# Side-chain edits in a minibinder against a bacterial DOT1 domain-containing protein

The site on this bacterial DOT1 domain-containing protein posed a mixed chemical problem. Its largely helical surface placed leucines and a tryptophan among arginines and aspartates, so a binder had to cover nonpolar groups while leaving the nearby charges paired or solvated.

Target sequence: MPSHFLAAPILPTVPKARDLLDRLDNLRWDWQLGIRTRGVVATTKPDANHYATMGYRFVGRIVDALSLGPDDVFVDVGSGRGRVLCCAARRTCRSVVGIEYAPDLCRDACRNAESLRGRRTAIAVHNGLAESFDYSRATVVFLFNPFGASTLDRVLEKLRADRDGQPLRLAFANPDASQDDVFRRHSWLQPFDRWEKQIGGAEHGVAFHHSR

Starting minibinder, 94 residues: MSEAQKKLEKFKKEFEKIQKRQSKAKEIDEDDLADFLYSVWDDMYDLLEDMIDYLEELPDEVPEKKAIAEYYNKVFGVAVKLAKTLGEILKKRN

In silico complex, binder last:
Amino acid sequence: MPSHFLAAPILPTVPKARDLLDRLDNLRWDWQLGIRTRGVVATTKPDANHYATMGYRFVGRIVDALSLGPDDVFVDVGSGRGRVLCCAARRTCRSVVGIEYAPDLCRDACRNAESLRGRRTAIAVHNGLAESFDYSRATVVFLFNPFGASTLDRVLEKLRADRDGQPLRLAFANPDASQDDVFRRHSWLQPFDRWEKQIGGAEHGVAFHHSR
Amino acid sequence: MSEAQKKLEKFKKEFEKIQKRQSKAKEIDEDDLADFLYSVWDDMYDLLEDMIDYLEELPDEVPEKKAIAEYYNKVFGVAVKLAKTLGEILKKRN
């Protein structure tokens, strides 16, 4: 059966084909969840392209690896438009909280939280600085490389102080060497797993820690 | 049969299995239809990802690479249609 009568496209390069498949899949996820998380907004200094680098399937794998239970309070530091918040909130836990500095992104996250289909857990969005947030109730923390080593050091100290010896699990996606060094200096956090980029389909490296 | 040709036949068998599942959509209750088609989409996504991974590993000189790429385009076309169907079903709210 000749296929050339309908201008059949030549397969683009493997990177382009993968990008197209991922874009289609992430659009389908937005539709299924009833939210709008696509697009790039440069409203925060170092974190402007947060959404462009992490797809729904990868987010889901991270959330599943964190093993949310009904007593967990999940906190997304640098929550942007709320893709991670909405994914986490489709699991059962006590609450899901986003911290985002940019007011426009917070408004988008609130709109997405209100529209979310299949929500099992309430979402709260906090417009503010990660260094100033009260982490006393946070049992699970997620960060997608939201800031550099200096700010990370201050946030980890705030976490330690606010948790005051209570249990914590943490996932940090896409860390660089300086951020890994910061974690090594915070001995109250012990590594328990590490994903490497490109191993097992991981879109980014992910460092997992828990409180001692 | 070459290793690449064996792999293409494996992809074809996987797609045929997925298409058989998809054809059962007419037997699925309307309340369950979106979830059913979502599960079919996930199988199709996994197959397409496997094909992309294999095409990435395969040297350009391998004669079957073009055939596998053409088969990828066929499966991708079906996935696009399914995604459009899912989009329409899931937009049942205003």

All structures, and all gains, losses and neutral effects, were computational estimates rather than measurements.

The starting binder met the target through helices 2 and 3. Each design was made from, and compared with, the best design so far, called the incumbent. Target residues are labelled as such, and all others belong to the binder.

## 1. Y45Q, E56Q, F76W and V80I

According to the prediction, Y45Q, E56Q, F76W and V80I together left the binder about as good at holding the target, and the starting design remained the incumbent.

The binder adopted a different pose. Y45 had lain against target L21, D25 and R57 and hydrogen-bonded to target D22, whereas Q45 made only marginal contact. Q56 exchanged a salt bridge with target R18 for a hydrogen bond to the backbone of target I35. W76 lay on target L24 and R28, hydrogen-bonding to the leucine's backbone, and I80 covered target L21 and L24. The new contacts may have offset the lost ones.

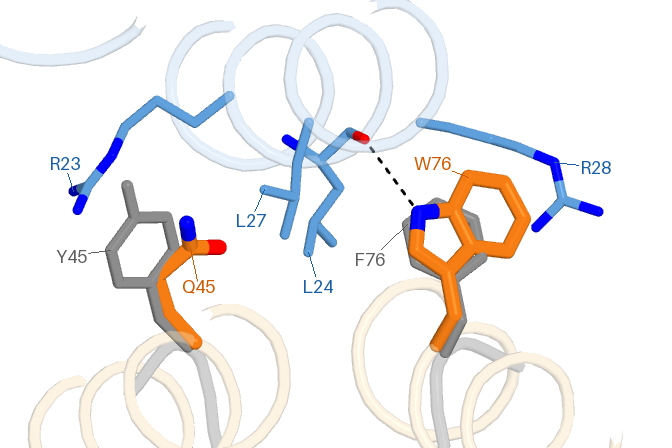
F76W and Y45Q near target R23, L24, L27 and R28, with the old binder laid onto the new pose (old side chains gray, new ones orange, target residues blue). Only one of the repeated predictions is pictured each time, with dashes for its possible hydrogen bonds; the text goes by what most predictions agree on, which may be fewer bonds.

## 2. Y38F

The Y38F variant outperformed the incumbent in predicted binding and replaced it. Both rings at this helix 2 position rested on target R28 and Q32, while L86 lost its contact with target R28. The edit removed only a hydroxyl group, and the contacts did not explain the gain.

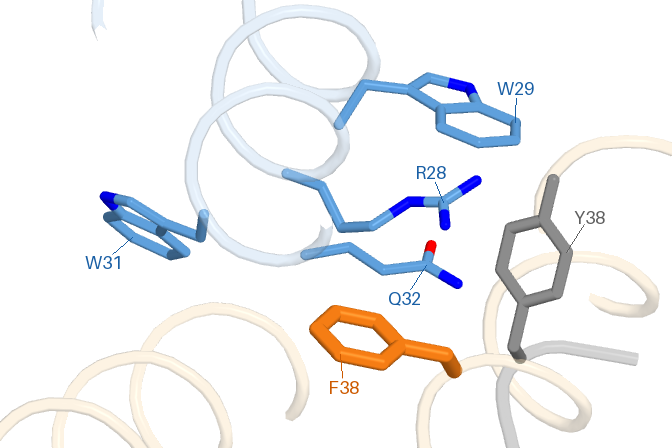
Y38F beside target R28, W29, W31 and Q32.

## 3. K84E

With K84E on the binder, computed binding was essentially flat, and the edit was dropped. Neither lysine nor glutamate at this helix 3 position made a lasting contact with the target, which probably explained the indifference to charge reversal.

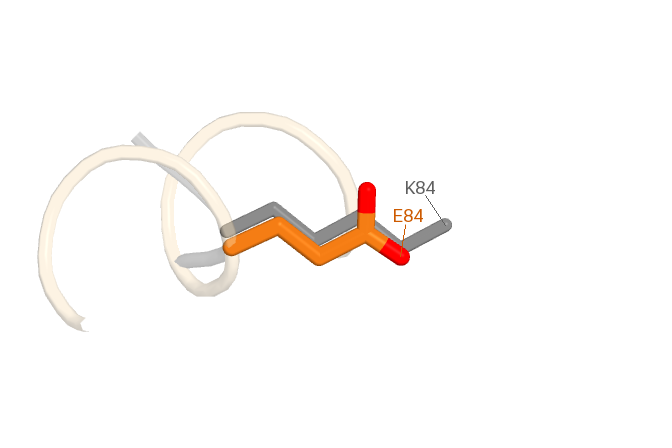
K84E, with no target residue near enough to be drawn.

## 4. G87K

The G87K form was predicted to grip the target more tightly and became the incumbent. Glycine, on helix 3, had only grazed target W31, whereas lysine lay against it. Lysine's methylene chain can cover an indole ring, and its charge can attract the ring's electrons, so either effect may have contributed.

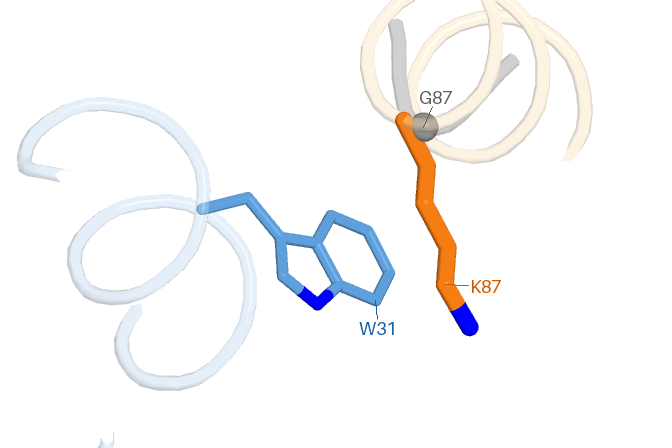
G87K beside target W31.

## 5. K84E

Swapping K84E into the new incumbent gave a design expected to bind much like it, and the edit was again set aside. Even with K87 about one helical turn away, neither residue at position 84 engaged the target consistently.

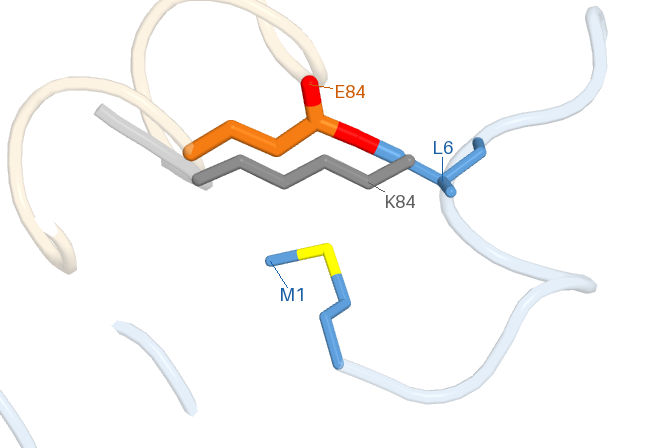
K84E with target M1 and L6.

## 6. V80I

In the prediction, V80I made the binder no better or worse at holding the target, so valine stayed. Both residues on helix 3 merely brushed target L24, suggesting that one extra carbon buried little additional surface.

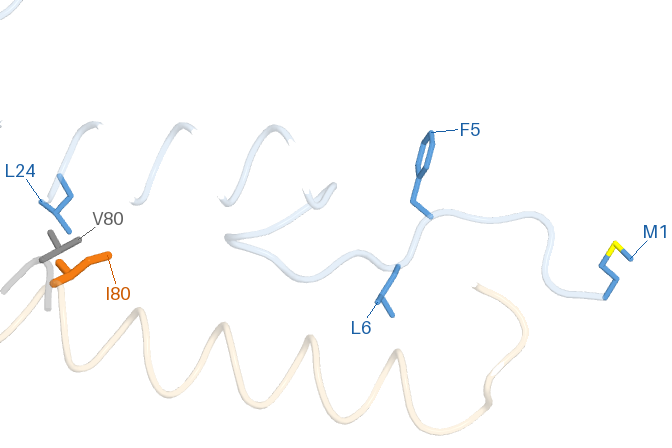
V80I with target M1, F5, L6 and L24.

## 7. E14R, F38Y, N73D and K87G

The variant carrying E14R, F38Y, N73D and K87G fell far short of the incumbent in modelled binding and was discarded.

Two edits reversed earlier gains: G87 gave up the packing against target W31, and Y38 restored the hydroxyl beside target R28 and Q32. On helix 3, D73 lost asparagine's hydrogen bond to the backbone of target I10, while position 14 on helix 1 stayed outside the interface. The reversions probably contributed, but the loss could not be apportioned.

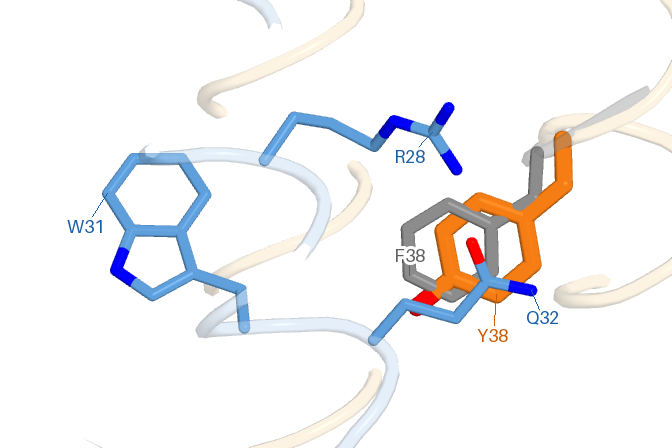
F38Y beside target R28, W31 and Q32.

## 8. F76K

F76K sent predicted binding far below the incumbent's and was rejected. From helix 3, phenylalanine had covered target L20, L21 and L24, whereas lysine only skimmed target L20. The likely cost was lost nonpolar packing, perhaps compounded by a charge near the leucines.

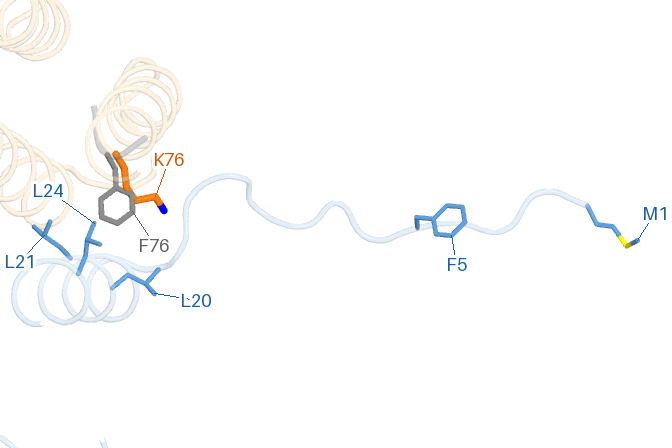
F76K with target L20, L21 and L24.

## 9. F76V

The F76V form gripped the target far less tightly in the model and was not kept. Valine made no persistent contact with the three target leucines. Hydrophobic character alone thus appeared insufficient without the reach of the ring.

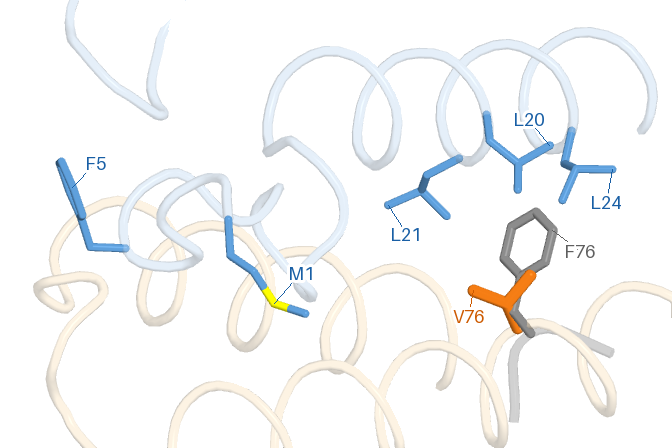
F76V with target L20, L21 and L24.

## 10. F76I

With F76I swapped in, the design was a weaker predicted binder, and F76 was retained. Isoleucine reached all three target leucines, but only lightly. Elsewhere, E49 gained a salt bridge with target R18, and Y72 a hydrogen bond to the backbone of target A17. These additions and the longer side chain may explain why the loss was smaller than with valine.

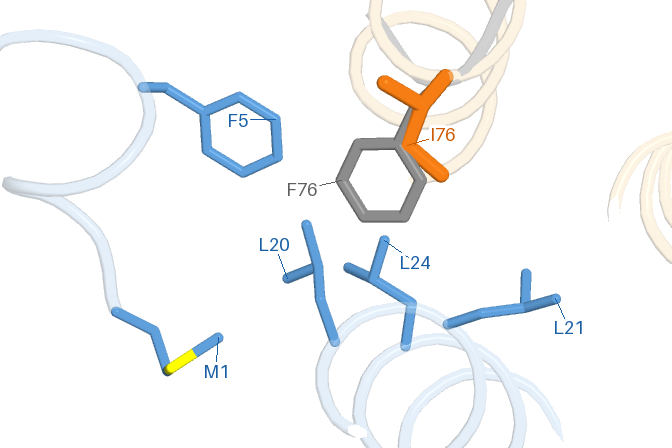
F76I with target L20, L21 and L24.

## 11. F38D

According to the prediction, F38D left the hold on the target about the same, and phenylalanine stayed. Aspartate replaced ring packing on target R28 with a salt bridge and kept the contact with target Q32. In addition, A83 settled against target L24, and N94 hydrogen-bonded to target R117. Charge pairing, with these additions, apparently compensated for the ring.

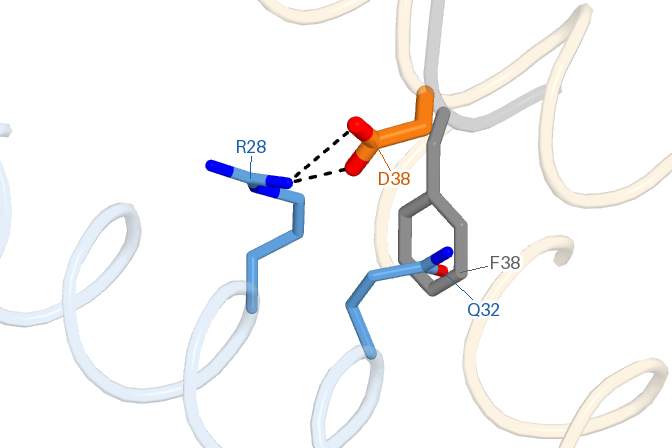
F38D beside target R28 and Q32.

## 12. Y45P

The Y45P variant greatly underperformed the incumbent in computed binding and was discarded. Tyrosine had spanned target L21, D25 and R57, whereas the proline variant could not be placed reliably on the target. Proline lacks both the aromatic ring and the backbone amide hydrogen used in a helix, so it may have distorted helix 2 as well as removing contacts.

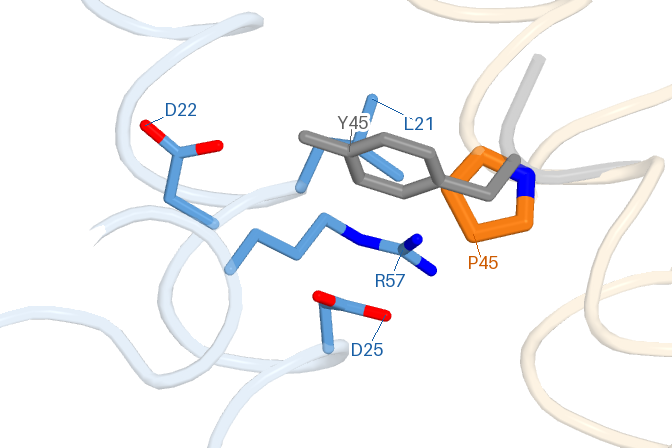
Y45P laid onto the earlier design's pose, with target L21, D22, D25 and R57.

## 13. R21K, E57K, V80I and L90H

With R21K, E57K, V80I and L90H on the binder, predicted binding rose, and all four edits were carried forward.

On helix 3, L90 had contacted target W31 and R117, while H90 kept only the tryptophan. A83 gained packing against target L24, and L86 against target W31. Positions 21 and 57 made no stable target contact, and I80, neutral alone in design 6, still only brushed target L24. A better seating of helix 3 was plausible, but no single edit could be credited.

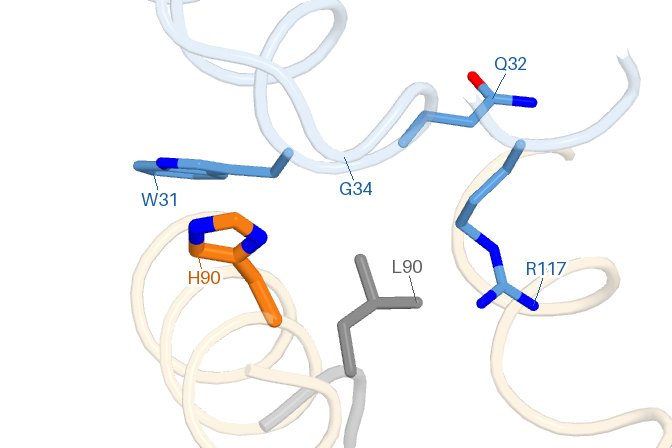
L90H with target W31, Q32, G34 and R117.

## 14. N73R, I80M, K87V and H90F

The form combining N73R, I80M, K87V and H90F was expected to grip less tightly than the incumbent and was rejected.

Locally, the contacts looked favorable. R73 hydrogen-bonded to the backbone of target I10, M80 reached target L20 and L24, and V87 and F90 both lay on target W31. However, the pose shifted. Although D46 and E49 gained salt bridges, I52, F76 and A83 lost packing against target A17, L21 and L24, respectively. These nonpolar losses may have outweighed the gains, with the responsible edits unresolved.

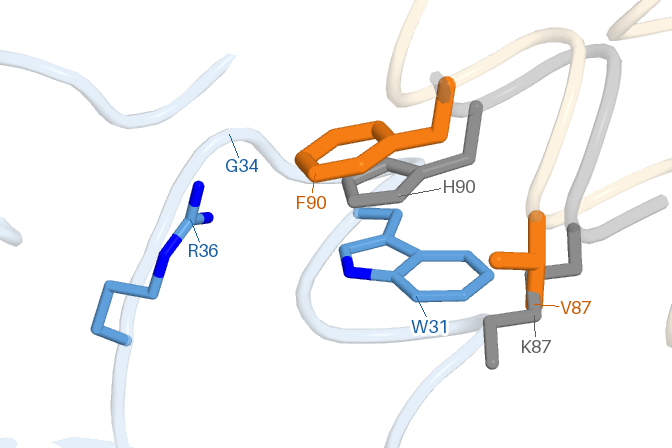
H90F and K87V with target W31, G34 and R36.

## 15. W41F

Swapping in W41F produced a weaker binder in the model, so tryptophan stayed. Phenylalanine on helix 2 still met target L24, D25 and R28, but could not donate the indole's hydrogen bond to target D25. L86 also lost contact with target W31. New contacts from D35 and F38 evidently did not compensate, suggesting that the hydrogen bond, the larger ring or both mattered.

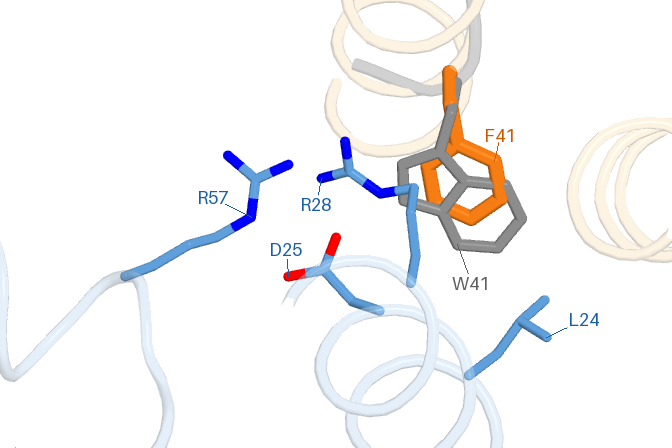
W41F with target L24, D25, R28 and R57.

## 16. A83N

A83N was predicted to make little difference to the hold on the target and was not adopted. Asparagine on helix 3 kept alanine's contacts with target L24 and W31 and added a hydrogen bond to the backbone of target L24. The cost of desolvating the amide may have cancelled that benefit.

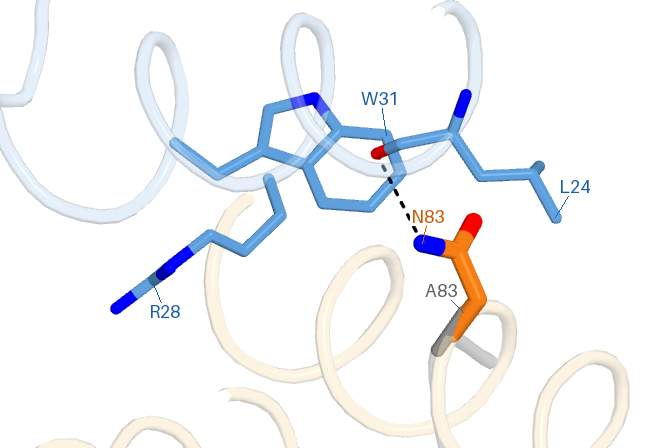
A83N with target L24, R28 and W31.

## The best design and what the predictions favored

Design 13 was the best overall, with far better predicted binding than the start and a confidently modelled interface. It carried R21K, Y38F, E57K, V80I, G87K and L90H.

Final sequence: MSEAQKKLEKFKKEFEKIQKKQSKAKEIDEDDLADFLFSVWDDMYDLLEDMIDYLEKLPDEVPEKKAIAEYYNKVFGVAIKLAKTLKEIHKKRN

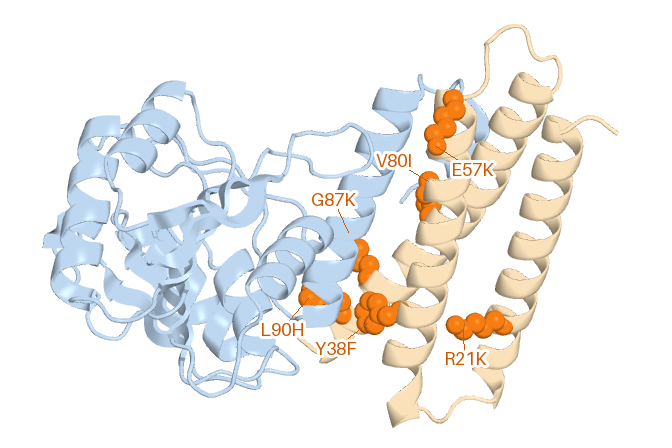
The final complex, with the target pale blue, the binder pale orange and side chains that differ from the start as orange spheres.

The predictions favored an aromatic center: F76 over the target's leucines, with W41 and Y45 combining packing with hydrogen bonds to target D25 and D22, respectively. Around it, L48 and I52 covered target L21, D42 paired with target R28 and R57, and D53 and E56 paired with target R18, although none of these five was edited alone.

Near target W31, the predictions preferred lysine to glycine at position 87, and A83, L86 and H90 completed the cover. Position 38 did better with phenylalanine than tyrosine and also accepted aspartate. Positions 80, 83 and 84 tolerated the single edits tried. The changes to avoid were lysine or smaller branched residues at 76, proline at 45, phenylalanine at 41 and, more tentatively, combinations that gained salt bridges at the expense of packing on the target's leucines.